The target was a DUF6673 domain-containing protein from Anaerotruncus, possibly a single domain of it.

Target sequence: MVKKFEFGSSRLDLDIAGNTFSISVADAGLAERLSRFGEEAIERSQNIRESEDVARQLAEACDFCDRTLDGVLGGGASEKIFSGREKDLFERIEVMNFLIDEINAFRAERLQKYSPNRAARRVKK

Starting nanobody (VHH), numbered sequentially along the chain: QVQLVESGGALVQPGGSLRLSCAASGFSVIFFRMRWYRQAPGKEREWVAGMGPLDGGTSYEDSVKGRFTISRDDARNTVYLQMNSLKPEDTAVYYCNVNVALNYWGQGTQVTVSS

In silico complex, binder last:
Amino acid sequence: MVKKFEFGSSRLDLDIAGNTFSISVADAGLAERLSRFGEEAIERSQNIRESEDVARQLAEACDFCDRTLDGVLGGGASEKIFSGREKDLFERIEVMNFLIDEINAFRAERLQKYSPNRAARRVKK
Amino acid sequence: QVQLVESGGALVQPGGSLRLSCAASGFSVIFFRMRWYRQAPGKEREWVAGMGPLDGGTSYEDSVKGRFTISRDDARNTVYLQMNSLKPEDTAVYYCNVNVALNYWGQGTQVTVSS
């Protein structure tokens, strides 16, 4: 009897605003990119709160979100997602939250394959 | 530097009300999904309520719907949990949470519902 090992999929498929994307959640660069996004997003949110140039800070925050989306989902992703829409930070925050939640949920599901009694609960909200 | 500080936990009688506060610093709460969790002795931490960024709406765990209300004061950078019709089963340490690729937690505030 031959013992087999087969690799499970590390790819997460997403539909965002009618656009499809496929990413590898096993990529160490993804984890590092998301961590840096979180740290910078926190700093930017404080700067917006304390800034007298709110319009500039909001526009720069939009550009930052777009660069992060393009880095995670692939070049041109932000243009596809926001095609025909105004530069709106709130929409970008919603998309980033969706993306982060789905990545975390997918990672939790992969961990559950090896330790179902100890698997982390999915974060949906 | 991100910090979440919960307050308002107390001993209350069944049927009573309590308002918890989560004062945030180092970031602006309006831009992130803010959540309340609770942990009773010997149990896993469980989600209680959430508030999406901006006007993204609120959500509640089934056992607290209609009794608990999450809200936000943007000027004070503070999130609240109004808890009404409290039951002994609501006894727990309550935690404020924000997740932006990393989870940030407060120290917790103890709520005890007892006669």

None of the binders was made or assayed, and all structures and effects on binding are computational predictions.

## Mutant 1: L54E

The L54E mutation placed glutamate in CDR2 of the binder, where Leu54 had rested against the target's Phe90. Our model estimated that it boosted binding, and the mutant became the current lead. Glu54 preserved the contact, and the neighbouring binder residue Pro53 now reached Phe90 as well. The methylene groups of glutamate can lie against a ring while its charge stays in water, which may have let the loop settle more closely.

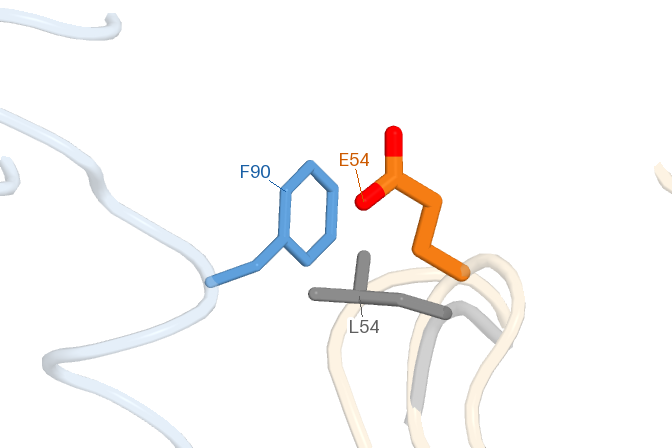
Close-up of L54E with target Phe90, showing the old side chain in gray, the new one in orange and the target residue in blue. Only one of the repeated predictions is pictured each time, with dashes for its possible hydrogen bonds; the text goes by what most predictions agree on, which may be fewer bonds.

## Mutant 2: F27I

In CDR1, F27I replaced a phenylalanine that lay against the target's Ile42 and formed a backbone hydrogen bond to its Gln46. The mutation was annotated as affinity-reducing in the prediction and was not retained. Ile27 still met Ile42, but hydrogen bonding to Gln46 passed to binder Ser28, and the framework residues Asp74 and Ala75 lost their backbone bonds to target Arg49. Exchanging a flat ring for a branched chain probably reseated the loop.

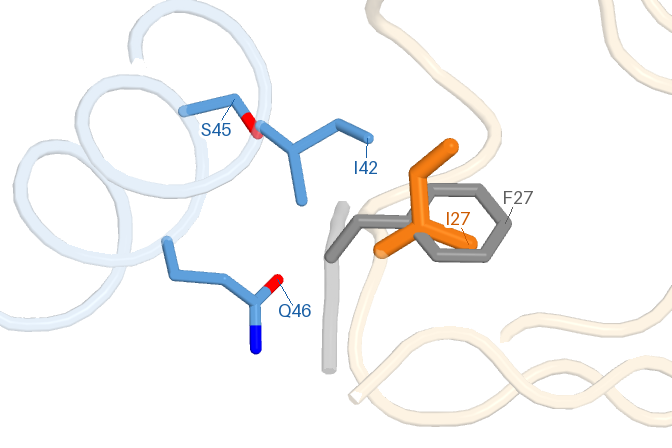
Close-up of F27I with target Ile42, Ser45 and Gln46.

## Mutant 3: F32N

F32N put a small amide in place of Phe32, a CDR1 residue that covered Ala41, Ile42 and Ser45 along one target helix. With this mutation, the binder was predicted to rank far below the current lead, which was kept. The complex could no longer be modelled reliably, so no new contacts could be assigned. Asparagine presumably lacked the size and nonpolar surface to cover this largely hydrophobic patch.

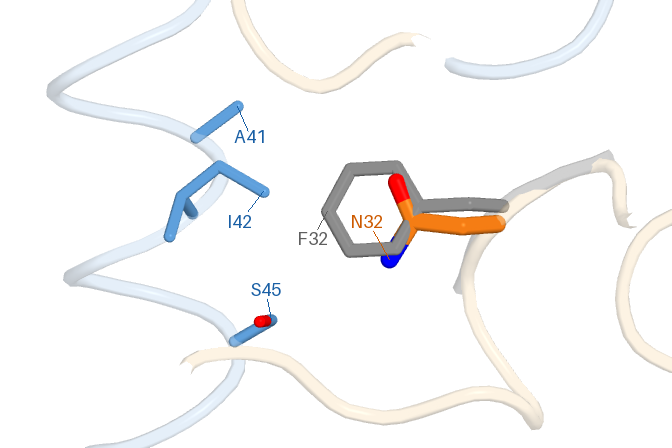
Close-up of F32N, laid onto the earlier design's pose, with target Ala41, Ile42 and Ser45.

## Mutant 4: S28Q

The binder's Ser28, in CDR1, touched target Ser45 and Arg49 and made a backbone hydrogen bond to Ser45; S28Q lengthened its side chain. Checked in silico, the mutant looked like a weaker binder and was set aside. Gln28 kept those interactions and added a hydrogen bond to target Gln46, yet framework Asp74, Ala75 and Asn77 all lost hold of Arg49. The longer chain may have crowded the arginine, at a cost the new bond did not repay.

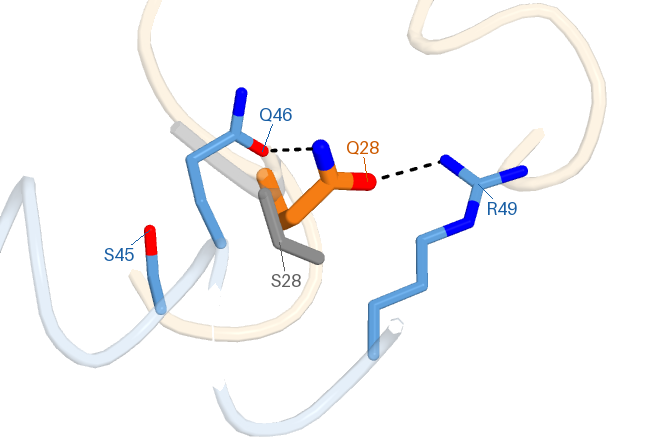
Close-up of S28Q with target Ser45, Gln46 and Arg49.

## Mutant 5: E54V

E54V returned to CDR2, substituting valine for the glutamate that adjoined the target's Phe90. The computed call was that binding went down, so Glu54 stayed. Val54 also touched Phe90, but binder Pro53 no longer did. Since leucine and valine both fared worse than glutamate, hydrophobicity seemed to bring no advantage here, and the outcomes tracked instead with whether Pro53 reached the ring.

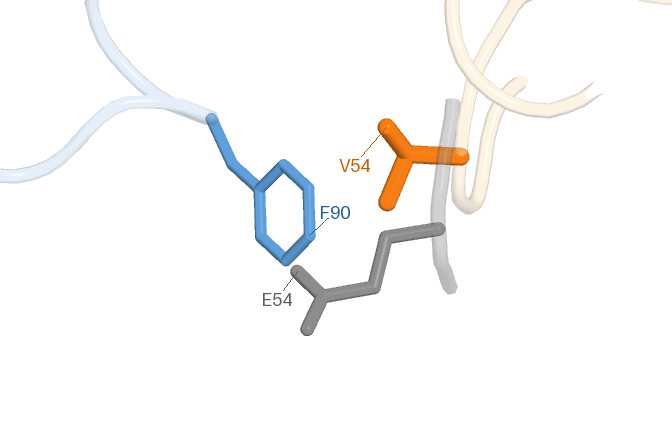
Close-up of E54V with target Phe90.

## Mutant 6: S28W

S28W introduced tryptophan at the CDR1 serine that sat against target Ser45 and Arg49. Our model estimated that this greatly diminished binding, and the mutation was discarded. No dependable placement on the target emerged. Taken with the glutamine result, this suggested that the site had limited room, with the bulky indole far harder to accommodate than a flexible amide.

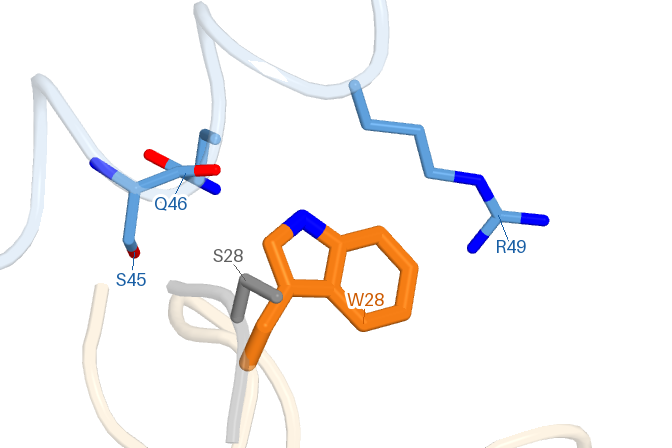
Close-up of S28W with target Ser45, Gln46 and Arg49.

## Mutant 7: L102N

L102N changed a CDR3 leucine that had no persistent contact with the target. The predicted annotation was strongly affinity-enhancing, and the mutant, carrying L54E and L102N, became the current lead. Asn102 lay against the target's Ser35 and hydrogen-bonded to it. An amide can both donate and accept hydrogen bonds, and the gain probably came from giving this serine a polar partner that leucine could not supply.

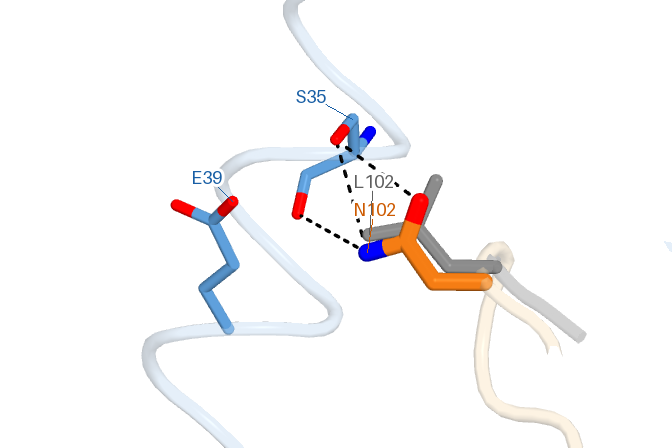
Close-up of L102N with target Ser35 and Glu39.

## Mutant 8: F27L

F27L put leucine in place of CDR1 Phe27, which contacted target Ile42 and bonded through its backbone to Gln46. The resulting binder was expected to rank well below the current lead and was not pursued. Leu27 only grazed Ile42, Ser45 and Gln46. In CDR3, binder Val100 gained contact with Ile42 but lost target Phe37, while Ala101 left target Leu34; binder Arg33 also parted from target Asn97. As with isoleucine, an aliphatic chain seemed unable to hold the interface as the ring had.

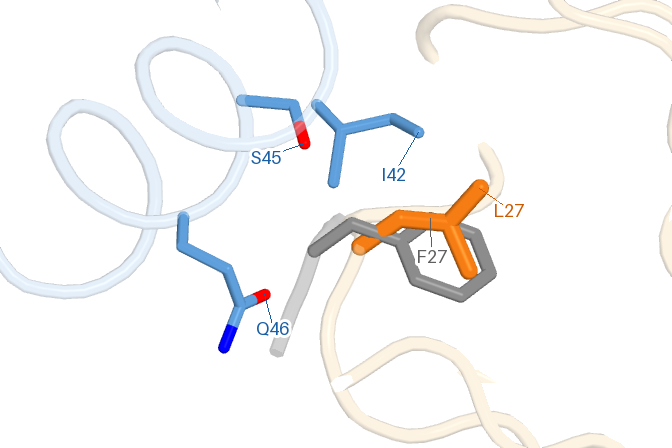
Close-up of F27L with target Ile42, Ser45 and Gln46.

## Mutant 9: Y104L

Tyr104, in CDR3 of the binder, also leaned on the target's Ile42, and Y104L exchanged it for leucine. In silico this appeared to be a major downgrade in binding, so tyrosine was retained. Leu104 made no lasting contact with the target. Binder Arg33 lost its contact with target Asn97 and its salt bridge to target Asp101, which paired with binder Arg35 instead. Leucine was probably too short to reach Ile42, despite its suitable hydrophobicity.

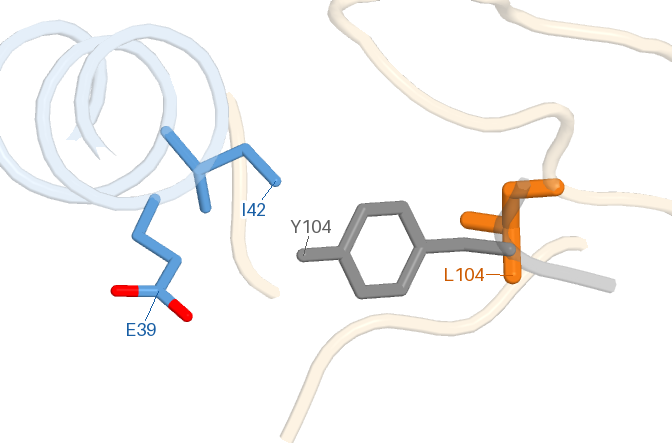
Close-up of Y104L with target Glu39 and Ile42.

## Mutant 10: F32S

F32S reduced the CDR1 ring overlying target Ala41, Ile42 and Ser45 to a serine. The prediction called for a steep fall in binding, and the current lead was unchanged. As with asparagine, the model found no convincing arrangement of the complex. Both small polar replacements thus pointed to Phe32 as an anchor, although neither distinguished a need for aromaticity from a need for nonpolar bulk.

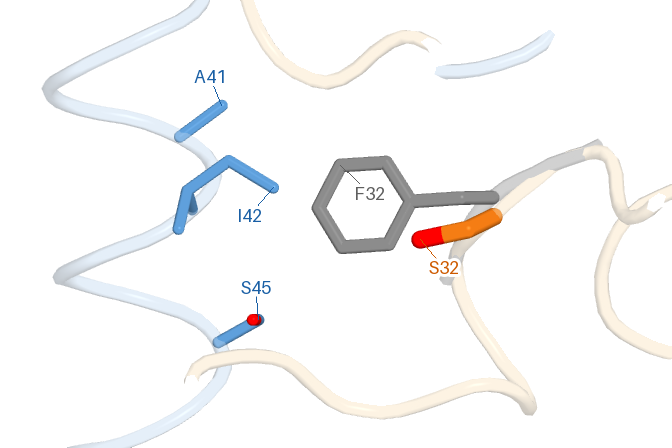
Close-up of F32S, laid onto the earlier design's pose, with target Ala41, Ile42 and Ser45.

## Mutant 11: S28D

S28D placed a short acidic side chain in CDR1, where Ser28 met target Ser45 and Arg49. Our model estimated that binding was essentially unchanged, and serine was kept. Asp28 preserved the interactions with Ser45 and formed a salt bridge to Arg49, which binder Ile30 and Phe31 now also touched. However, binder Ala75 lost its bond to Arg49, and binder Arg33 released target Asn97 and Asp101. Aspartate appeared small enough to fit where glutamine and tryptophan had not, with gains and losses roughly cancelling.

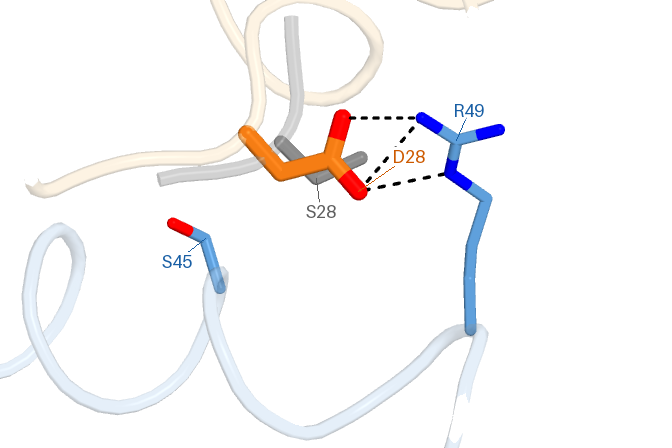
Close-up of S28D with target Ser45 and Arg49.

## Mutant 12: F31M

F31M altered the CDR1 phenylalanine that nestled among target Ser45, Ile48, Leu58, Leu89, Phe90 and Ile93. Its computed annotation was strongly affinity-reducing, and it was dropped. Met31 held most of these partners but no longer reached Ile48 or Leu58. Binder Ala75 and Asn77 disengaged from target Arg49, and binder Arg33 from target Asn97. Binder Arg35 gained a salt bridge to target Asp101, and Pro53 a contact with target Glu94, evidently without compensating. The slender, flexible methionine probably underfilled a hydrophobic pocket suited to a ring.

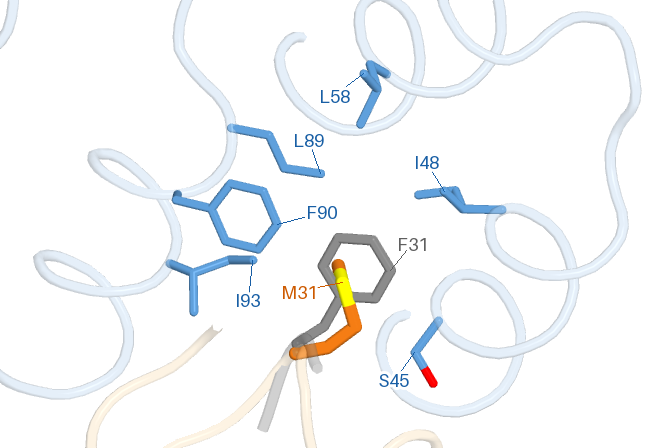
Close-up of F31M with target Ser45, Ile48, Leu58, Leu89, Phe90 and Ile93.

## Mutant 13: Y104K

Y104K substituted lysine for the CDR3 tyrosine that bordered target Ile42. With this mutation, the binder was predicted to fall far behind the current lead, and it was not carried forward. Lys104 failed to engage the target consistently, while the other contacts persisted. Because both a long charged chain and a shorter hydrophobic one had given up Ile42, the broad, rigid ring of tyrosine was probably what secured the contact.

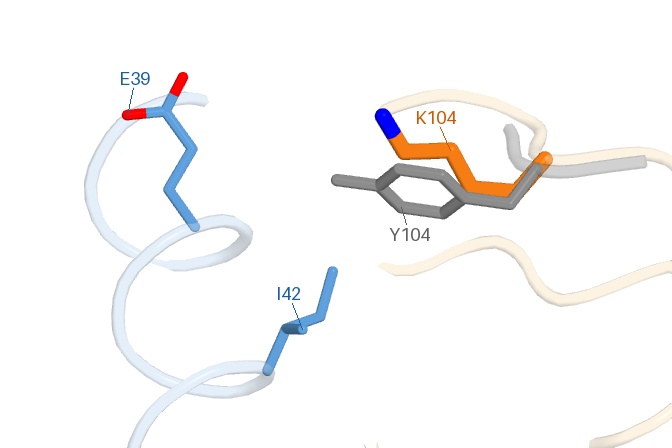
Close-up of Y104K with target Glu39 and Ile42.

## Mutant 14: I30G

I30G removed the side chain of Ile30, a CDR1 residue in contact with the target's Phe90. Examined in silico, the mutant looked like a much poorer binder and was rejected. Gly30 only brushed target Arg49 and Phe90. Binder Ala75 lost its bond to Arg49, and binder Arg33 lost target Asn97 and Asp101, although binder Arg35 took over the salt bridge and Ser28 gained a hydrogen bond to the target Ser45 backbone. Glycine may have loosened the loop that presented Phe31 and Phe32.

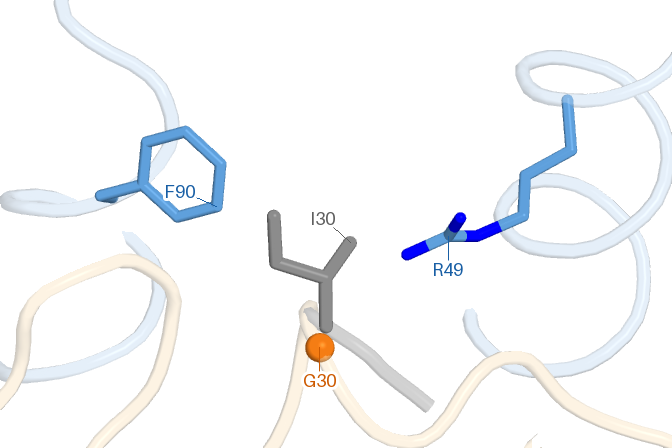
Close-up of I30G with target Arg49 and Phe90.

## Mutant 15: N102Q

N102Q added one methylene to the CDR3 asparagine that touched and hydrogen-bonded to target Ser35. The modelled call was that binding went sharply down, so Asn102 remained. Gln102 found no stable partner on the target; in addition, binder Phe32 lost target Ile42, and binder Arg33 lost target Asn97 and Asp101. Leucine had offered a similar size without the amide, and glutamine the amide at a different length, suggesting that the site required both the chemistry and the reach of asparagine.

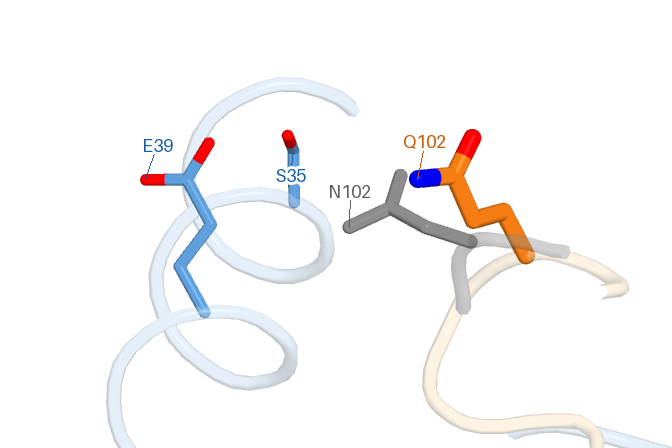
Close-up of N102Q with target Ser35 and Glu39.

## Mutant 16: R35F

R35F replaced the binder's Arg35, at the end of CDR1. This arginine had formed a salt bridge with target Asp101 in the starting design but had no regular partner in the current lead. Our model estimated that the mutation improved binding, and the mutant became the current lead. Phe35 did not contact the target consistently either, so the contacts did not explain the gain. Removing an unpaired charge or improving packing within the nanobody may have contributed.

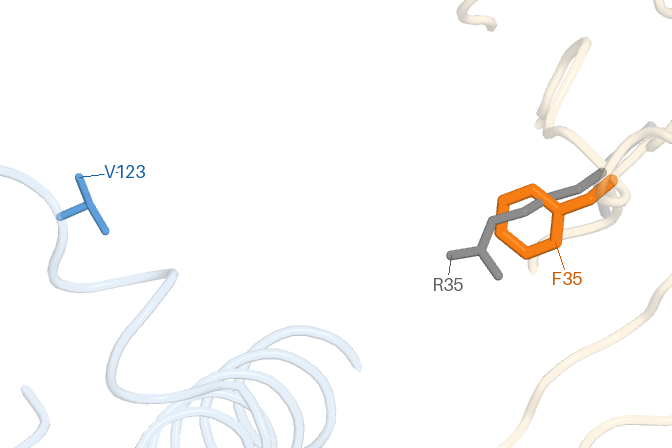
Close-up of R35F with target Val123.

## Mutant 17: I30E

I30E introduced glutamate at the CDR1 isoleucine lying beside target Phe90. The mutation was annotated as affinity-neutral in the prediction, and Ile30 was kept. Glu30 made only glancing contact with Phe90, and the rest of the interface held. Close contact with that ring therefore seemed dispensable at this position, which supported the inference that glycine had suffered mainly from greater backbone freedom.

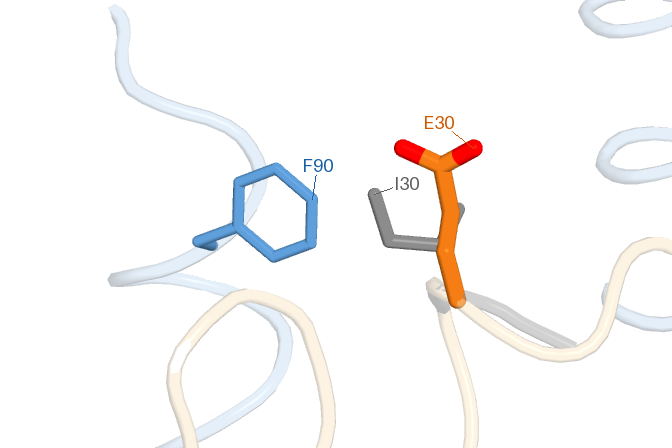
Close-up of I30E with target Phe90.

## Mutant 18: F27Y

F27Y added a hydroxyl to the CDR1 ring that met target Ile42, at the residue whose backbone bonded to Gln46. The binder was expected to rank alongside the current lead, which was left as it was. Tyr27 reproduced both interactions, and the hydroxyl gained no partner on the target. Set against the losses with isoleucine and leucine, this indicated that the aromatic ring was probably the important feature.

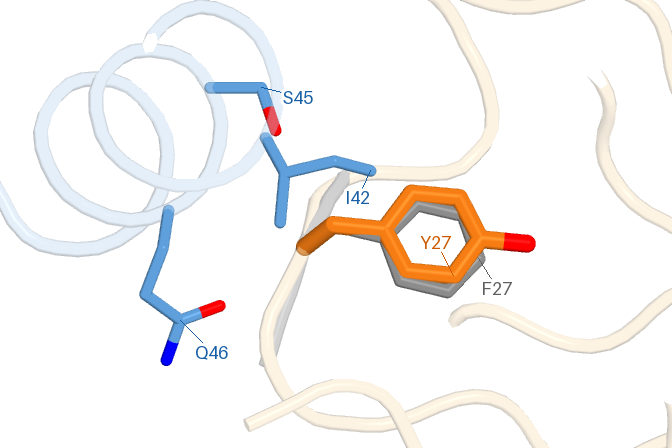
Close-up of F27Y with target Ile42, Ser45 and Gln46.

## Mutant 19: G26N

G26N gave a side chain to Gly26, a CDR1 residue that only skimmed target Ile42 and Gln46. Checked in silico, it seemed to make little difference to binding and was not adopted. Asn26 remained just as marginal to both target residues. The position apparently lay at the rim of the interface, where an amide could be accommodated without forming a useful bond.

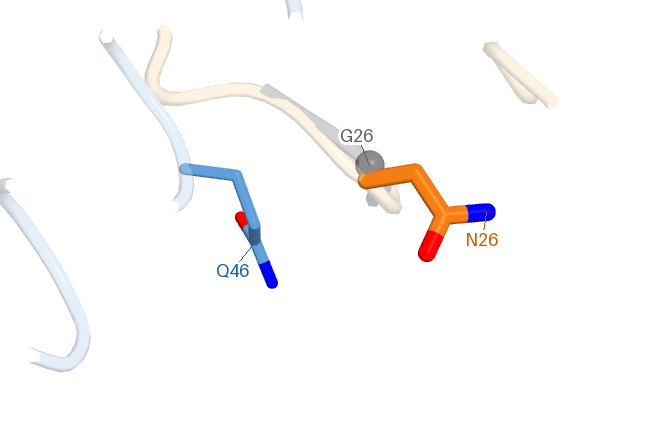
Close-up of G26N with target Gln46.

## The final design and the preferences of the target

The best design overall was mutant 16, which combined R35F/L54E/L102N. It was predicted to bind far better than the starting nanobody, and its interface was modelled with confidence.

Final sequence: QVQLVESGGALVQPGGSLRLSCAASGFSVIFFRMFWYRQAPGKEREWVAGMGPEDGGTSYEDSVKGRFTISRDDARNTVYLQMNSLKPEDTAVYYCNVNVANNYWGQGTQVTVSS

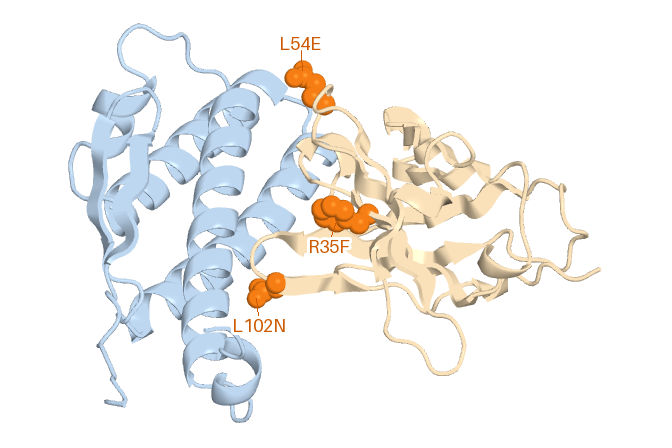
The whole final complex, with the target in pale blue, the binder in pale orange and the side chains that differ from the start as orange spheres.

The predictions favored aromatic side chains against the nonpolar faces of the target's helices. Binder Phe31 filled the pocket lined by Ile48, Leu58, Leu89, Phe90 and Ile93, while Phe32 covered Ala41, Ile42 and Ser45. Target Ile42 was also flanked by Tyr104 and by binder position 27, where phenylalanine and tyrosine served equally. Every non-aromatic replacement tried at these positions lowered predicted binding.

Among polar groups, the predictions favored a close geometric fit. Target Ser35 was best matched by asparagine at binder position 102. Position 28 suited a short residue, serine or aspartate, beside target Ser45 and Arg49, the latter also held by framework Asp74, Ala75 and Asn77. Glutamate was preferred to leucine or valine at position 54, next to target Phe90, and phenylalanine to arginine at position 35, for reasons the contacts left open. Binder Arg33 paired with target Asp101 in the final design but was never mutated, so its contribution remained uncertain.

The changes to avoid, on these predictions, were removal of the contacting rings, bulk at position 28, glycine at position 30 and a longer amide at position 102. An added hydrogen bond or salt bridge brought no predicted benefit when it came at the expense of the framework's hold on Arg49.